# Editing a helical minibinder against a DUF1801 protein

A lone phenylalanine stands out among the leucines, lysines and small polar residues of a mostly helical site on the target, a DUF1801 domain-containing protein from Planctomycetota. A 65-residue minibinder meets this site with two helices.

Target sequence: MAKAVLKSAKTKASVASFVNKQSPQQKKESKALVKIMREVTGSKPAMWGESLIGFGDVHLKYASGRELDWFKIGFSPRKNNLSLYVLCESPLVDSLLNQLGPHKRGKGCLYIRSLDIIDLTVLEKIIKLASKFKKGGCV

Starting binder: NENEEGLSPAERAKLRFIRMLMRIAANHYKTVMALKAQGADPRVIRAVTRMIDDLVERILELASQ

The predicted pose of the binder on its target:
């Protein structure tokens, strides 16, 4: 039941190389997100799996006794959108999402089509809150 | 679950206070939404937004201590 999502592992692949292979728009957006998330977390970016760029390292321990190494916050440029791993549960985050602009929510993920169509100041607040309060979150 | 086991009473009290501040900030955003829907003066909307920004910064500061 809850094991449909495959784990992604931290790799030694170059974030710069991955970002430089993206389309011009995705490269621009990825560089902006790396700058924001690096500054907010104080952590260097790292590749997780094939396409996830993560910041921070957390060790998660579930009630079952299972353990997982994961990133605190991150993102993945996709063909038609950006997947942002920046959600923590709170009424404040719910309110910020209402101010953000066009988006979709999935299981622990925030999806936007482009940074150009949302309020970046609002997104930065969401990212800052996630950097401090997100724990145990995953894709 | 936030894995709160092992927190001191002072740490739990700080988390409760932070959560209360988050609710206050969320309520101020509801005020901003209402002001926008009413076509209120943009300067009033900016003033309330600044109050929220200050509160969010306070929340983040407390979380860093």
């Amino acid at each position: 039941m809850a094991k449909a999502v495959l784990k992604s592992a931290k790799t030694k692949a170059s974030v710069a190389s991955f970002v430089n292979k993206q389309s011009p728009q995705q490269k621009k957006e990825s560089k902006a997100l790396v700058k924001i998330m690096r500054e907010v977390t104080g952590s260097k970016p790292a590749m997780w799996g094939e396409s996830l760029i993560g910041f921070g390292d957390v060790h998660l321990k579930y009630a079952s006794g299972r353990e997982l190494d994961w990133f605190k916050i991150g993102f993945s440029p996709r063909k038609n959108n950006l997947s942002l791993y920046v959600l923590c549960e709170s009424p404040l985050v719910d309110s910020l999402l209402n101010q953000l602009g066009p988006h979709k929510r999935g299981k622990g993920c925030l999806y936007i089509r482009s940074l150009d169509i949302i309020d970046l100041t609002v997104l930065e607040k969401i990212i800052k809150l996630a950097s401090k309060f997100k724990k145990g979150g995953c894709v | 679950n936030e894995n709160e086991e092992g927190l001191s009473p002072a740490e739990r009290a700080k988390l409760r206070f932070i959560r209360m501040l988050m609710r206050i900030a969320a309520n101020h955003y509801k005020t901003v939404m209402a002001l926008k829907a009413q076509g209120a003066d943009p300067r009033v909307i900016r003033a309330v937004t600044r109050m929220i920004d200050d509160l969010v910064e306070r929340i983040l500061e407390l979380a860093s201590q």

All structures and outcomes here are computed, so each verdict reflects a prediction and not a laboratory measurement. Each mutant is compared with the reference, meaning the best design so far. Below, residues numbered up to 65 belong to the binder, and higher numbers belong to the target.

## 1. Leu60 to Glu

What happens when Leu60, on helix 2, becomes glutamate? The mutant is predicted to bind far worse and is dropped. Leu60 rests against the target's Lys128 and Leu129, whereas the mutant has no reliable placement. A charged group probably suits this nonpolar contact poorly.

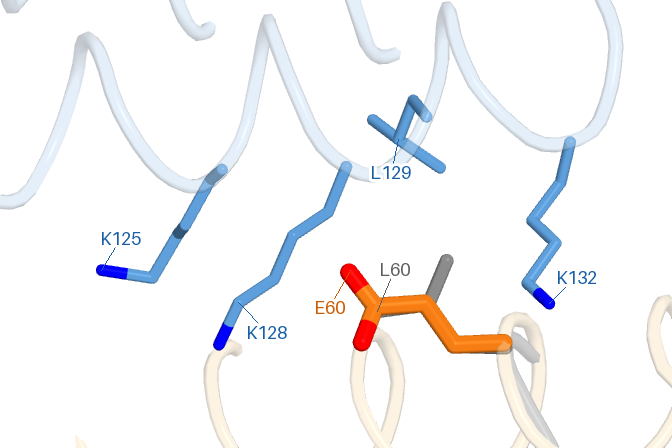
Leu60 to Glu, laid onto the earlier design's pose, with the old side chain gray, the new one orange and target Lys125, Lys128, Leu129 and Lys132 blue. Throughout, dashed lines are the polar contacts of just the one model drawn; the text counts only contacts that most of the models share.

## 2. Met33 to Glu

How does glutamate fare in place of Met33, on helix 1? This edit is expected to help, and the mutant becomes the reference. Met33 only grazes the target's Asn98 and Gln99, and Glu33 grazes just Gln99. Elsewhere, Ala26 gains packing against Leu92, and Asp53 against Lys125. Glutamate may suit this polar edge, though its own contact explains little.

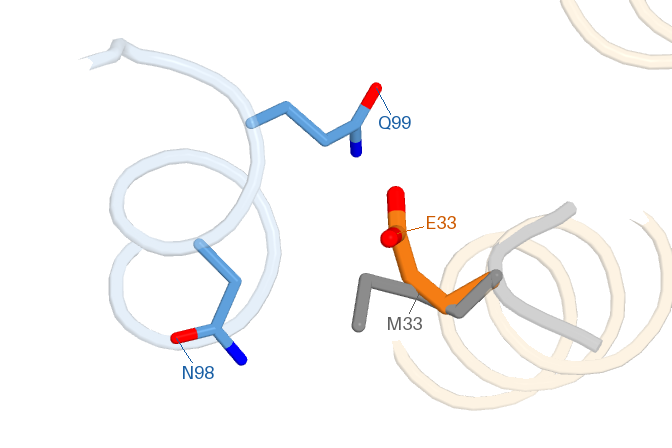
Met33 to Glu beside target Asn98 and Gln99.

## 3. Asp53 to Tyr and Leu60 to Gln

What if helix 2 takes tyrosine at 53 and glutamine at 60? Predicted binding is far worse, so the reference stays. Asp53 had formed a salt bridge with the target's Lys125, while Leu60 lay against Lys128 and Leu129. The mutant cannot be placed with confidence. Losing the charge pair, the nonpolar packing or both could be responsible.

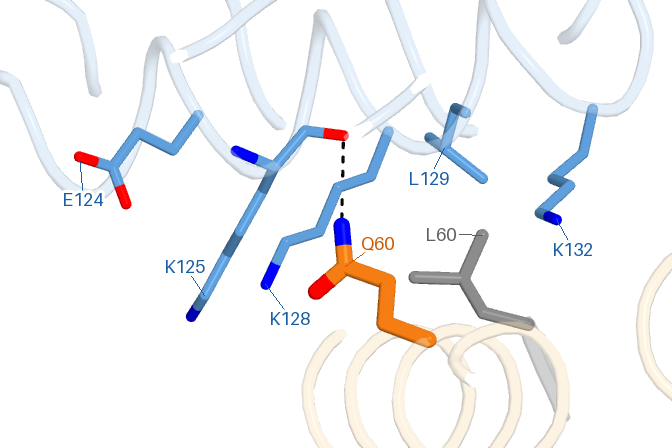
Leu60 to Gln with target Glu124, Lys125, Lys128, Leu129 and Lys132.

## 4. Thr49 to Lys

Does changing Thr49 to Lys on helix 2 matter? The mutant is predicted to bind about as well as the reference and is not kept. Neither side chain makes steady contact with the target. Glu33 gains a hydrogen bond to Gln99, but Ala26 loses its packing on Leu92, Asp53 its packing on Lys125, and Glu57 a salt bridge with Lys128.

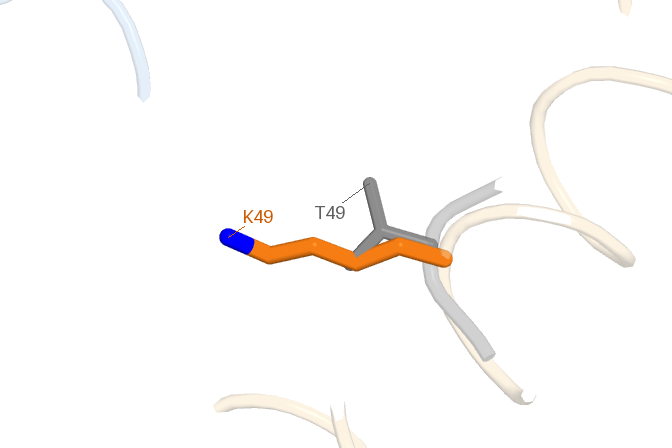
Thr49 to Lys, with no target residue close enough to draw.

## 5. Leu60 to Met and Ser64 to Gln

How do methionine at 60 and glutamine at 64 work together on helix 2? The pair is expected to hurt and is discarded. Met60 keeps leucine's contacts with the target's Lys128 and Leu129 and also reaches Lys125. Gln64 leans on Lys132, where serine made a hydrogen bond. The cost may come from that lost bond or from methionine's greater flexibility.

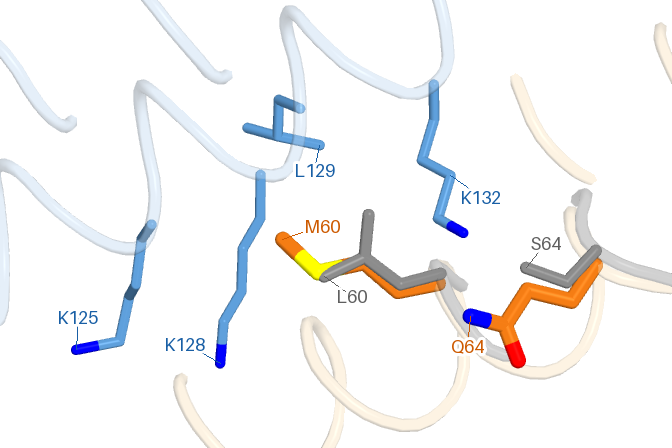
Leu60 to Met and Ser64 to Gln beside target Lys125, Lys128, Leu129 and Lys132.

## 6. Leu60 to Asp

What does aspartate do in place of Leu60? This mutant is predicted to bind far worse, leaving the reference unchanged. Packing against the target's Lys128 and Leu129 gives way to an uncertain pose. As with glutamate, the nearby lysines apparently cannot compensate for the loss of a hydrophobic side chain.

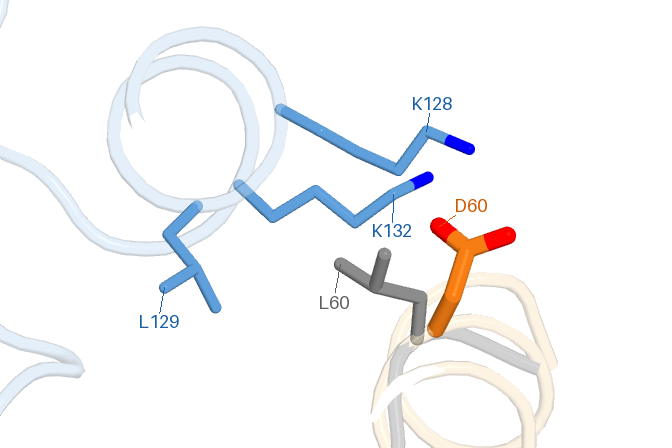
Leu60 to Asp near target Lys128, Leu129 and Lys132.

## 7. Met22 to Phe and Ala63 to Phe

What follows when Met22 on helix 1 and Ala63 on helix 2 both become phenylalanine? The edits are expected to hurt badly, and neither is kept. In the reference, Met22 touches the target's Leu92 and Phe133, and Ala63 touches Lys132 and Phe133. No dependable pose emerges for the mutant. Crowding around Phe133 is plausible, but this pair cannot show which ring is responsible.

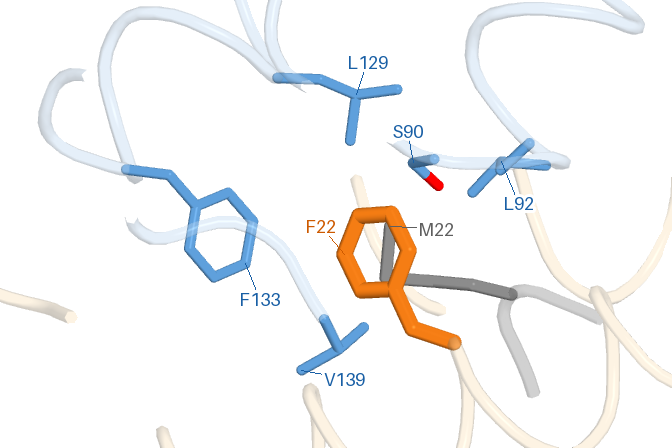
Met22 to Phe among target Ser90, Leu92, Leu129, Phe133 and Val139.

## 8. Met22 to Trp

How does tryptophan compare with Met22? Predicted binding is much worse, so methionine stays. Met22 spans the target's Leu92 and Phe133, while the mutant finds no convincing placement. A broad, rigid ring probably cannot follow the contours that a flexible chain can.

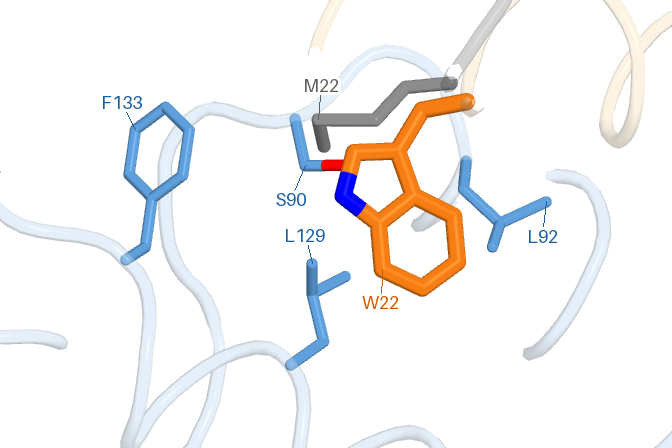
Met22 to Trp with target Ser90, Leu92, Leu129 and Phe133.

## 9. Ile18 to Leu

What comes of swapping Ile18, on helix 1, for its isomer leucine? Predicted binding is essentially unchanged, and the reference keeps isoleucine. Both side chains lie against the target's Phe133, although Asp53 loses its packing on Lys125 in the mutant. This contact seems tolerant of where the side chain branches.

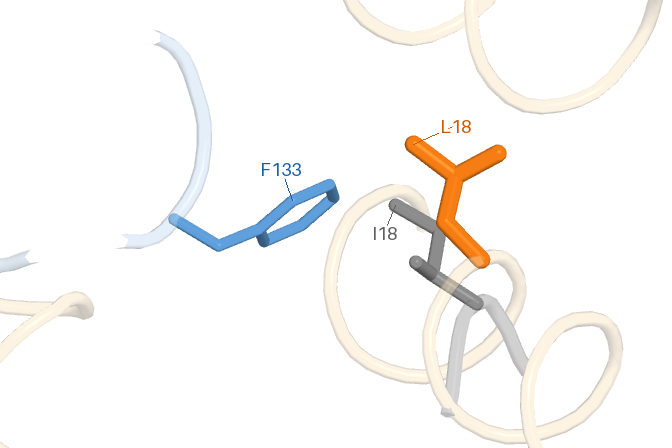
Ile18 to Leu beside target Phe133.

## 10. Met22 to Phe

What does Met22 to Phe do alone? It is expected to hurt greatly and is set aside. Methionine's fit against the target's Leu92 and Phe133 is replaced by an unreliable pose. This edit is thus enough for a large loss without Ala63 to Phe. Together with tryptophan, it suggests that shape matters here as well as hydrophobicity.

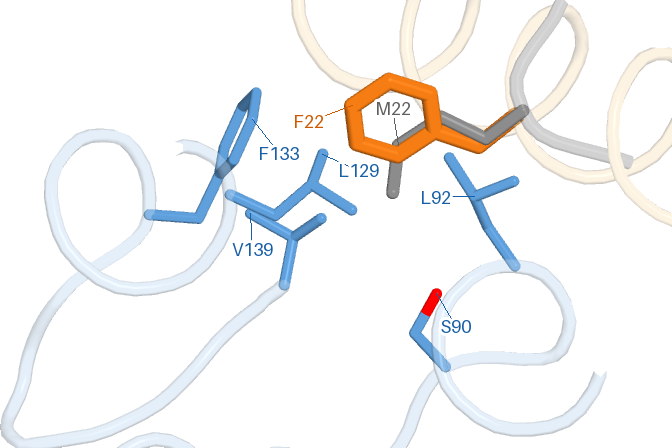
Met22 to Phe near target Ser90, Leu92, Leu129, Phe133 and Val139.

## 11. Ala26 to His

How does helix 1 respond when Ala26 becomes histidine? The mutant is predicted to bind worse and is dropped. Ala26 nestles against the target's Pro91 and Leu92, with a backbone hydrogen bond to Ser95. His26 still touches Pro91 and forms hydrogen bonds to its backbone and to Ser95, but loses Leu92. Those bonds may not repay the cost of fitting a larger, polar ring.

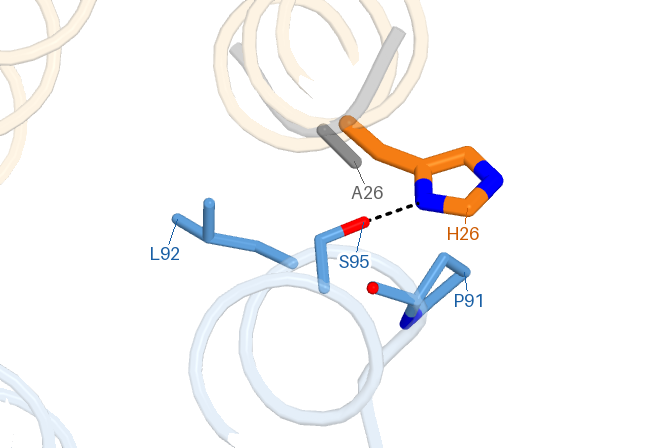
Ala26 to His beside target Pro91, Leu92 and Ser95.

## 12. Ala25 to Gly and Ala26 to Gly

What if both Ala25 and Ala26 on helix 1 become glycine? Binding is predicted to be far worse, and both alanines stay. Ala25 had touched the target's Leu92, and Ala26 both Pro91 and Leu92, but the mutant's position is uncertain. Glycine removes the methyl groups and tends to destabilize helices, and either effect could contribute.

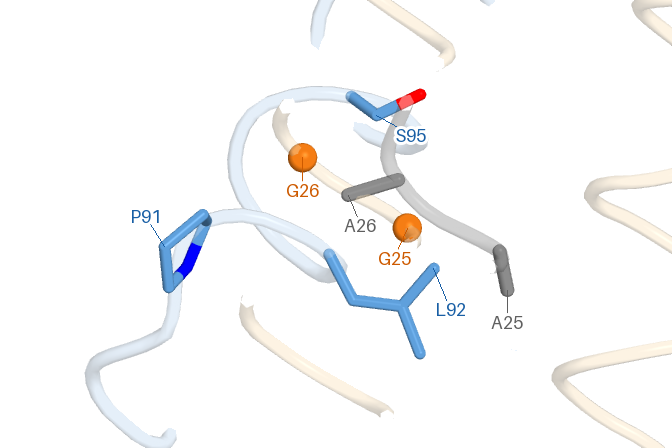
Ala25 to Gly and Ala26 to Gly with target Pro91, Leu92 and Ser95.

## 13. Met20 to Phe and Ile52 to Tyr

What do phenylalanine at 20, on helix 1, and tyrosine at 52, on helix 2, do together? This mutant is predicted to bind better and becomes the reference. Neither original residue contacts the target steadily, nor does Phe20. Tyr52, however, lies against Leu92 and Ser95 and forms hydrogen bonds to Ser95 and Gln99. Its ring and hydroxyl suit this mixed surface, making it the likelier contributor, though the edits arrive together.

The pose also shifts. Leu15 meets the target's Phe133, while Lys125 gains a salt bridge from Glu57 and packing from Leu60. Ala26 and Tyr29 leave Leu92, and Ala26 loses its backbone bond to Ser95.

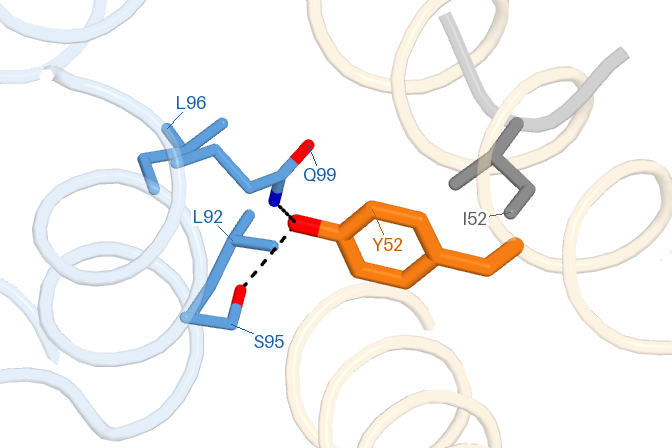
Ile52 to Tyr among target Leu92, Ser95, Leu96 and Gln99.

## 14. Ala26 to Gly

How does Ala26 to Gly fare by itself? The edit is expected to hurt and is not carried forward. Alanine sits against the target's Pro91, whereas glycine only brushes Pro91 and Leu92. The methyl group probably supplies useful packing, helix stability or both.

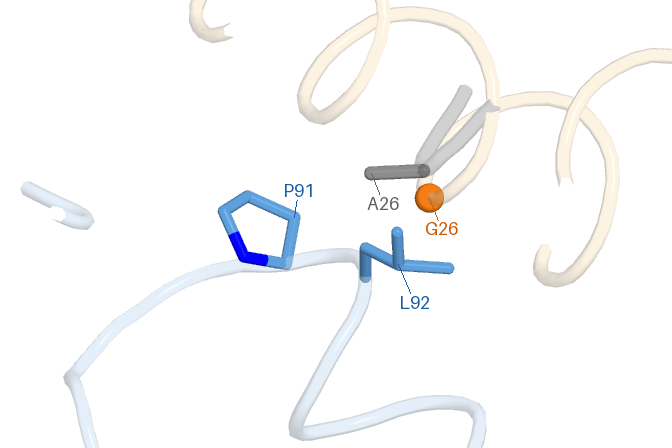
Ala26 to Gly beside target Pro91 and Leu92.

## 15. Tyr52 to Lys

What happens when lysine replaces Tyr52? Predicted binding is far worse, so tyrosine stays. Lys52 makes no lasting contact, giving up the packing on the target's Leu92 and Ser95 and the bonds to Ser95 and Gln99. The binder shifts: Ala25 meets Leu92, Tyr29 meets Leu92 and Leu96, and Glu57 and Leu60 lose Lys125. Tyr52 therefore appears to hold the newer pose in place.

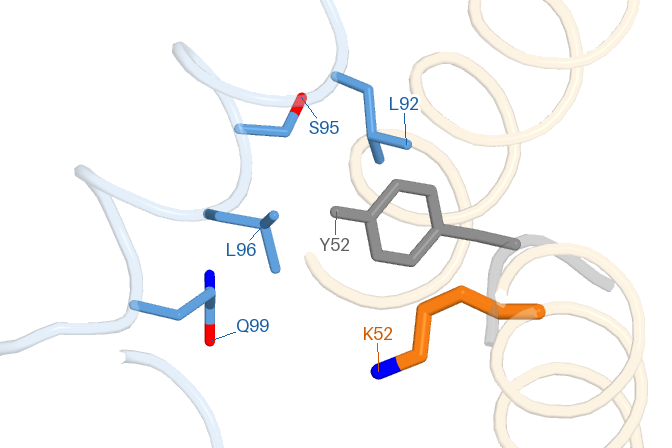
Tyr52 to Lys with target Leu92, Ser95, Leu96 and Gln99.

## 16. Thr49 to Lys

What does Thr49 to Lys do in the current reference? This time it is expected to help, and the mutant becomes the reference. Where threonine had no steady contact, Lys49 forms a hydrogen bond to the target's Gln99. Met22 gains Pro91 and Ala63 gains Phe133, while Tyr52 loses Leu92. The shift in mutant 13 may have brought Gln99 within reach, which would explain why the edit was neutral earlier.

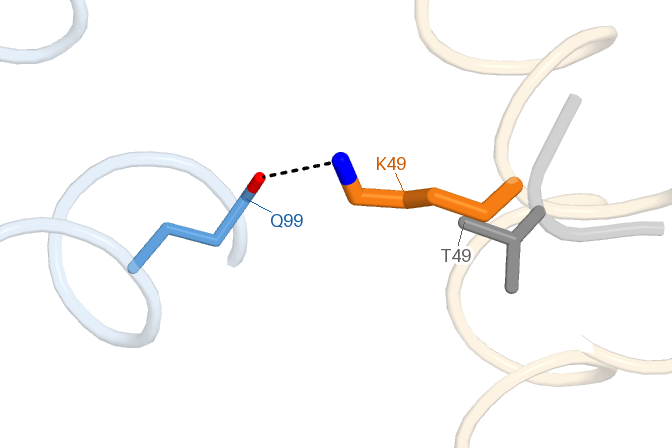
Thr49 to Lys beside target Gln99.

## 17. Glu57 to Asp

Does shortening Glu57 to Asp on helix 2 make a difference? Predicted binding stays about level, and the reference keeps glutamate. Both acids form a salt bridge with the target's Lys125, suggesting that either length can deliver the charge.

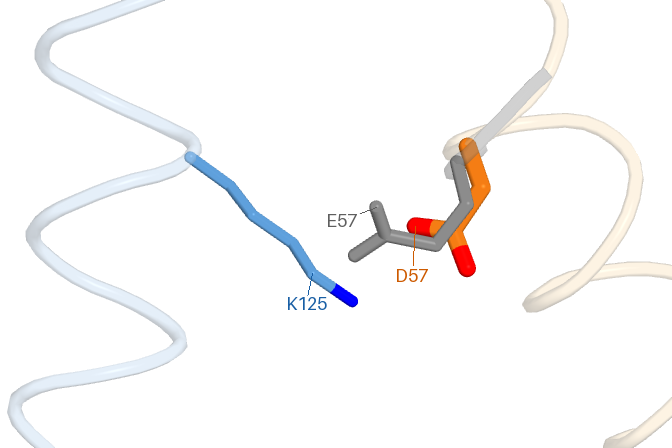
Glu57 to Asp beside target Lys125.

## 18. Ala26 to Gly

How does Ala26 to Gly behave with Lys49 present? The mutant is again predicted to bind worse and is dropped. Packing on the target's Pro91 fades to a light touch on Pro91 and Leu92. Ile18 gains Phe133 and Tyr52 regains Leu92, but Met22 loses Pro91, Ala63 loses Phe133 and Lys49 loses its bond to Gln99. The small methyl group seems to help seat the wider interface.

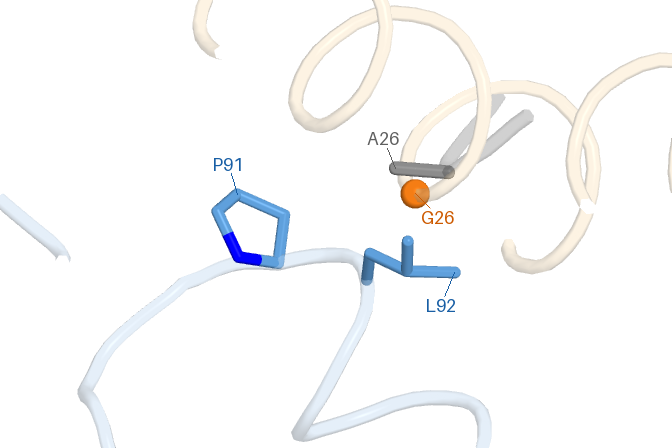
Ala26 to Gly near target Pro91 and Leu92.

## The final design

The best design is mutant 16, which carries Met20 to Phe, Met33 to Glu, Thr49 to Lys and Ile52 to Tyr. It is predicted to bind far better than the start, and its interface is modelled with confidence.

Final binder: NENEEGLSPAERAKLRFIRFLMRIAANHYKTVEALKAQGADPRVIRAVKRMYDDLVERILELASQ

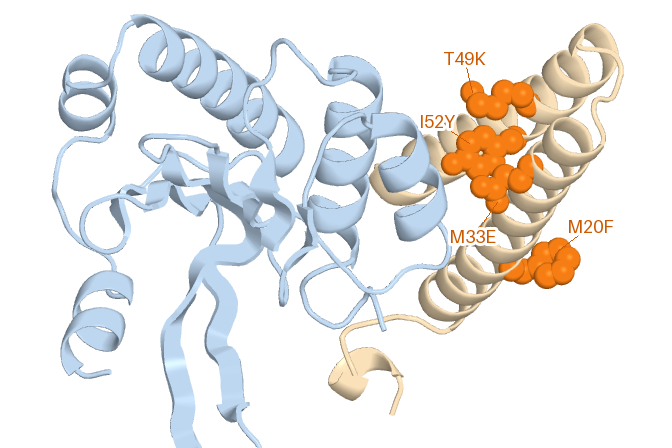
The whole final complex, with the target pale blue, the binder pale orange and side chains that differ from the start as orange spheres.

## What this target wants

The predictions favor a closely fitted, nonaromatic set of binder side chains over the target's hydrophobic patch. Flexible Met22 covers Pro91, Leu92 and Phe133, small Ala26 fits against Pro91, and Leu60 rests on Lys125 and Leu129. Leu15 and Ala63 add packing on Phe133, and Ile59 on Leu92.

Around this patch, they favor polar partners: Tyr52 for the target's Ser95 and Gln99, Lys49 for Gln99 in the shifted pose, and either acid at 57 for Lys125. Tyr29 lies across Ser95, Asn98 and Gln99, and glutamate is preferred to methionine at 33.

The predictions argue against aromatic rings at binder position 22, glycine or histidine at 26, lysine at 52 and acids at 60.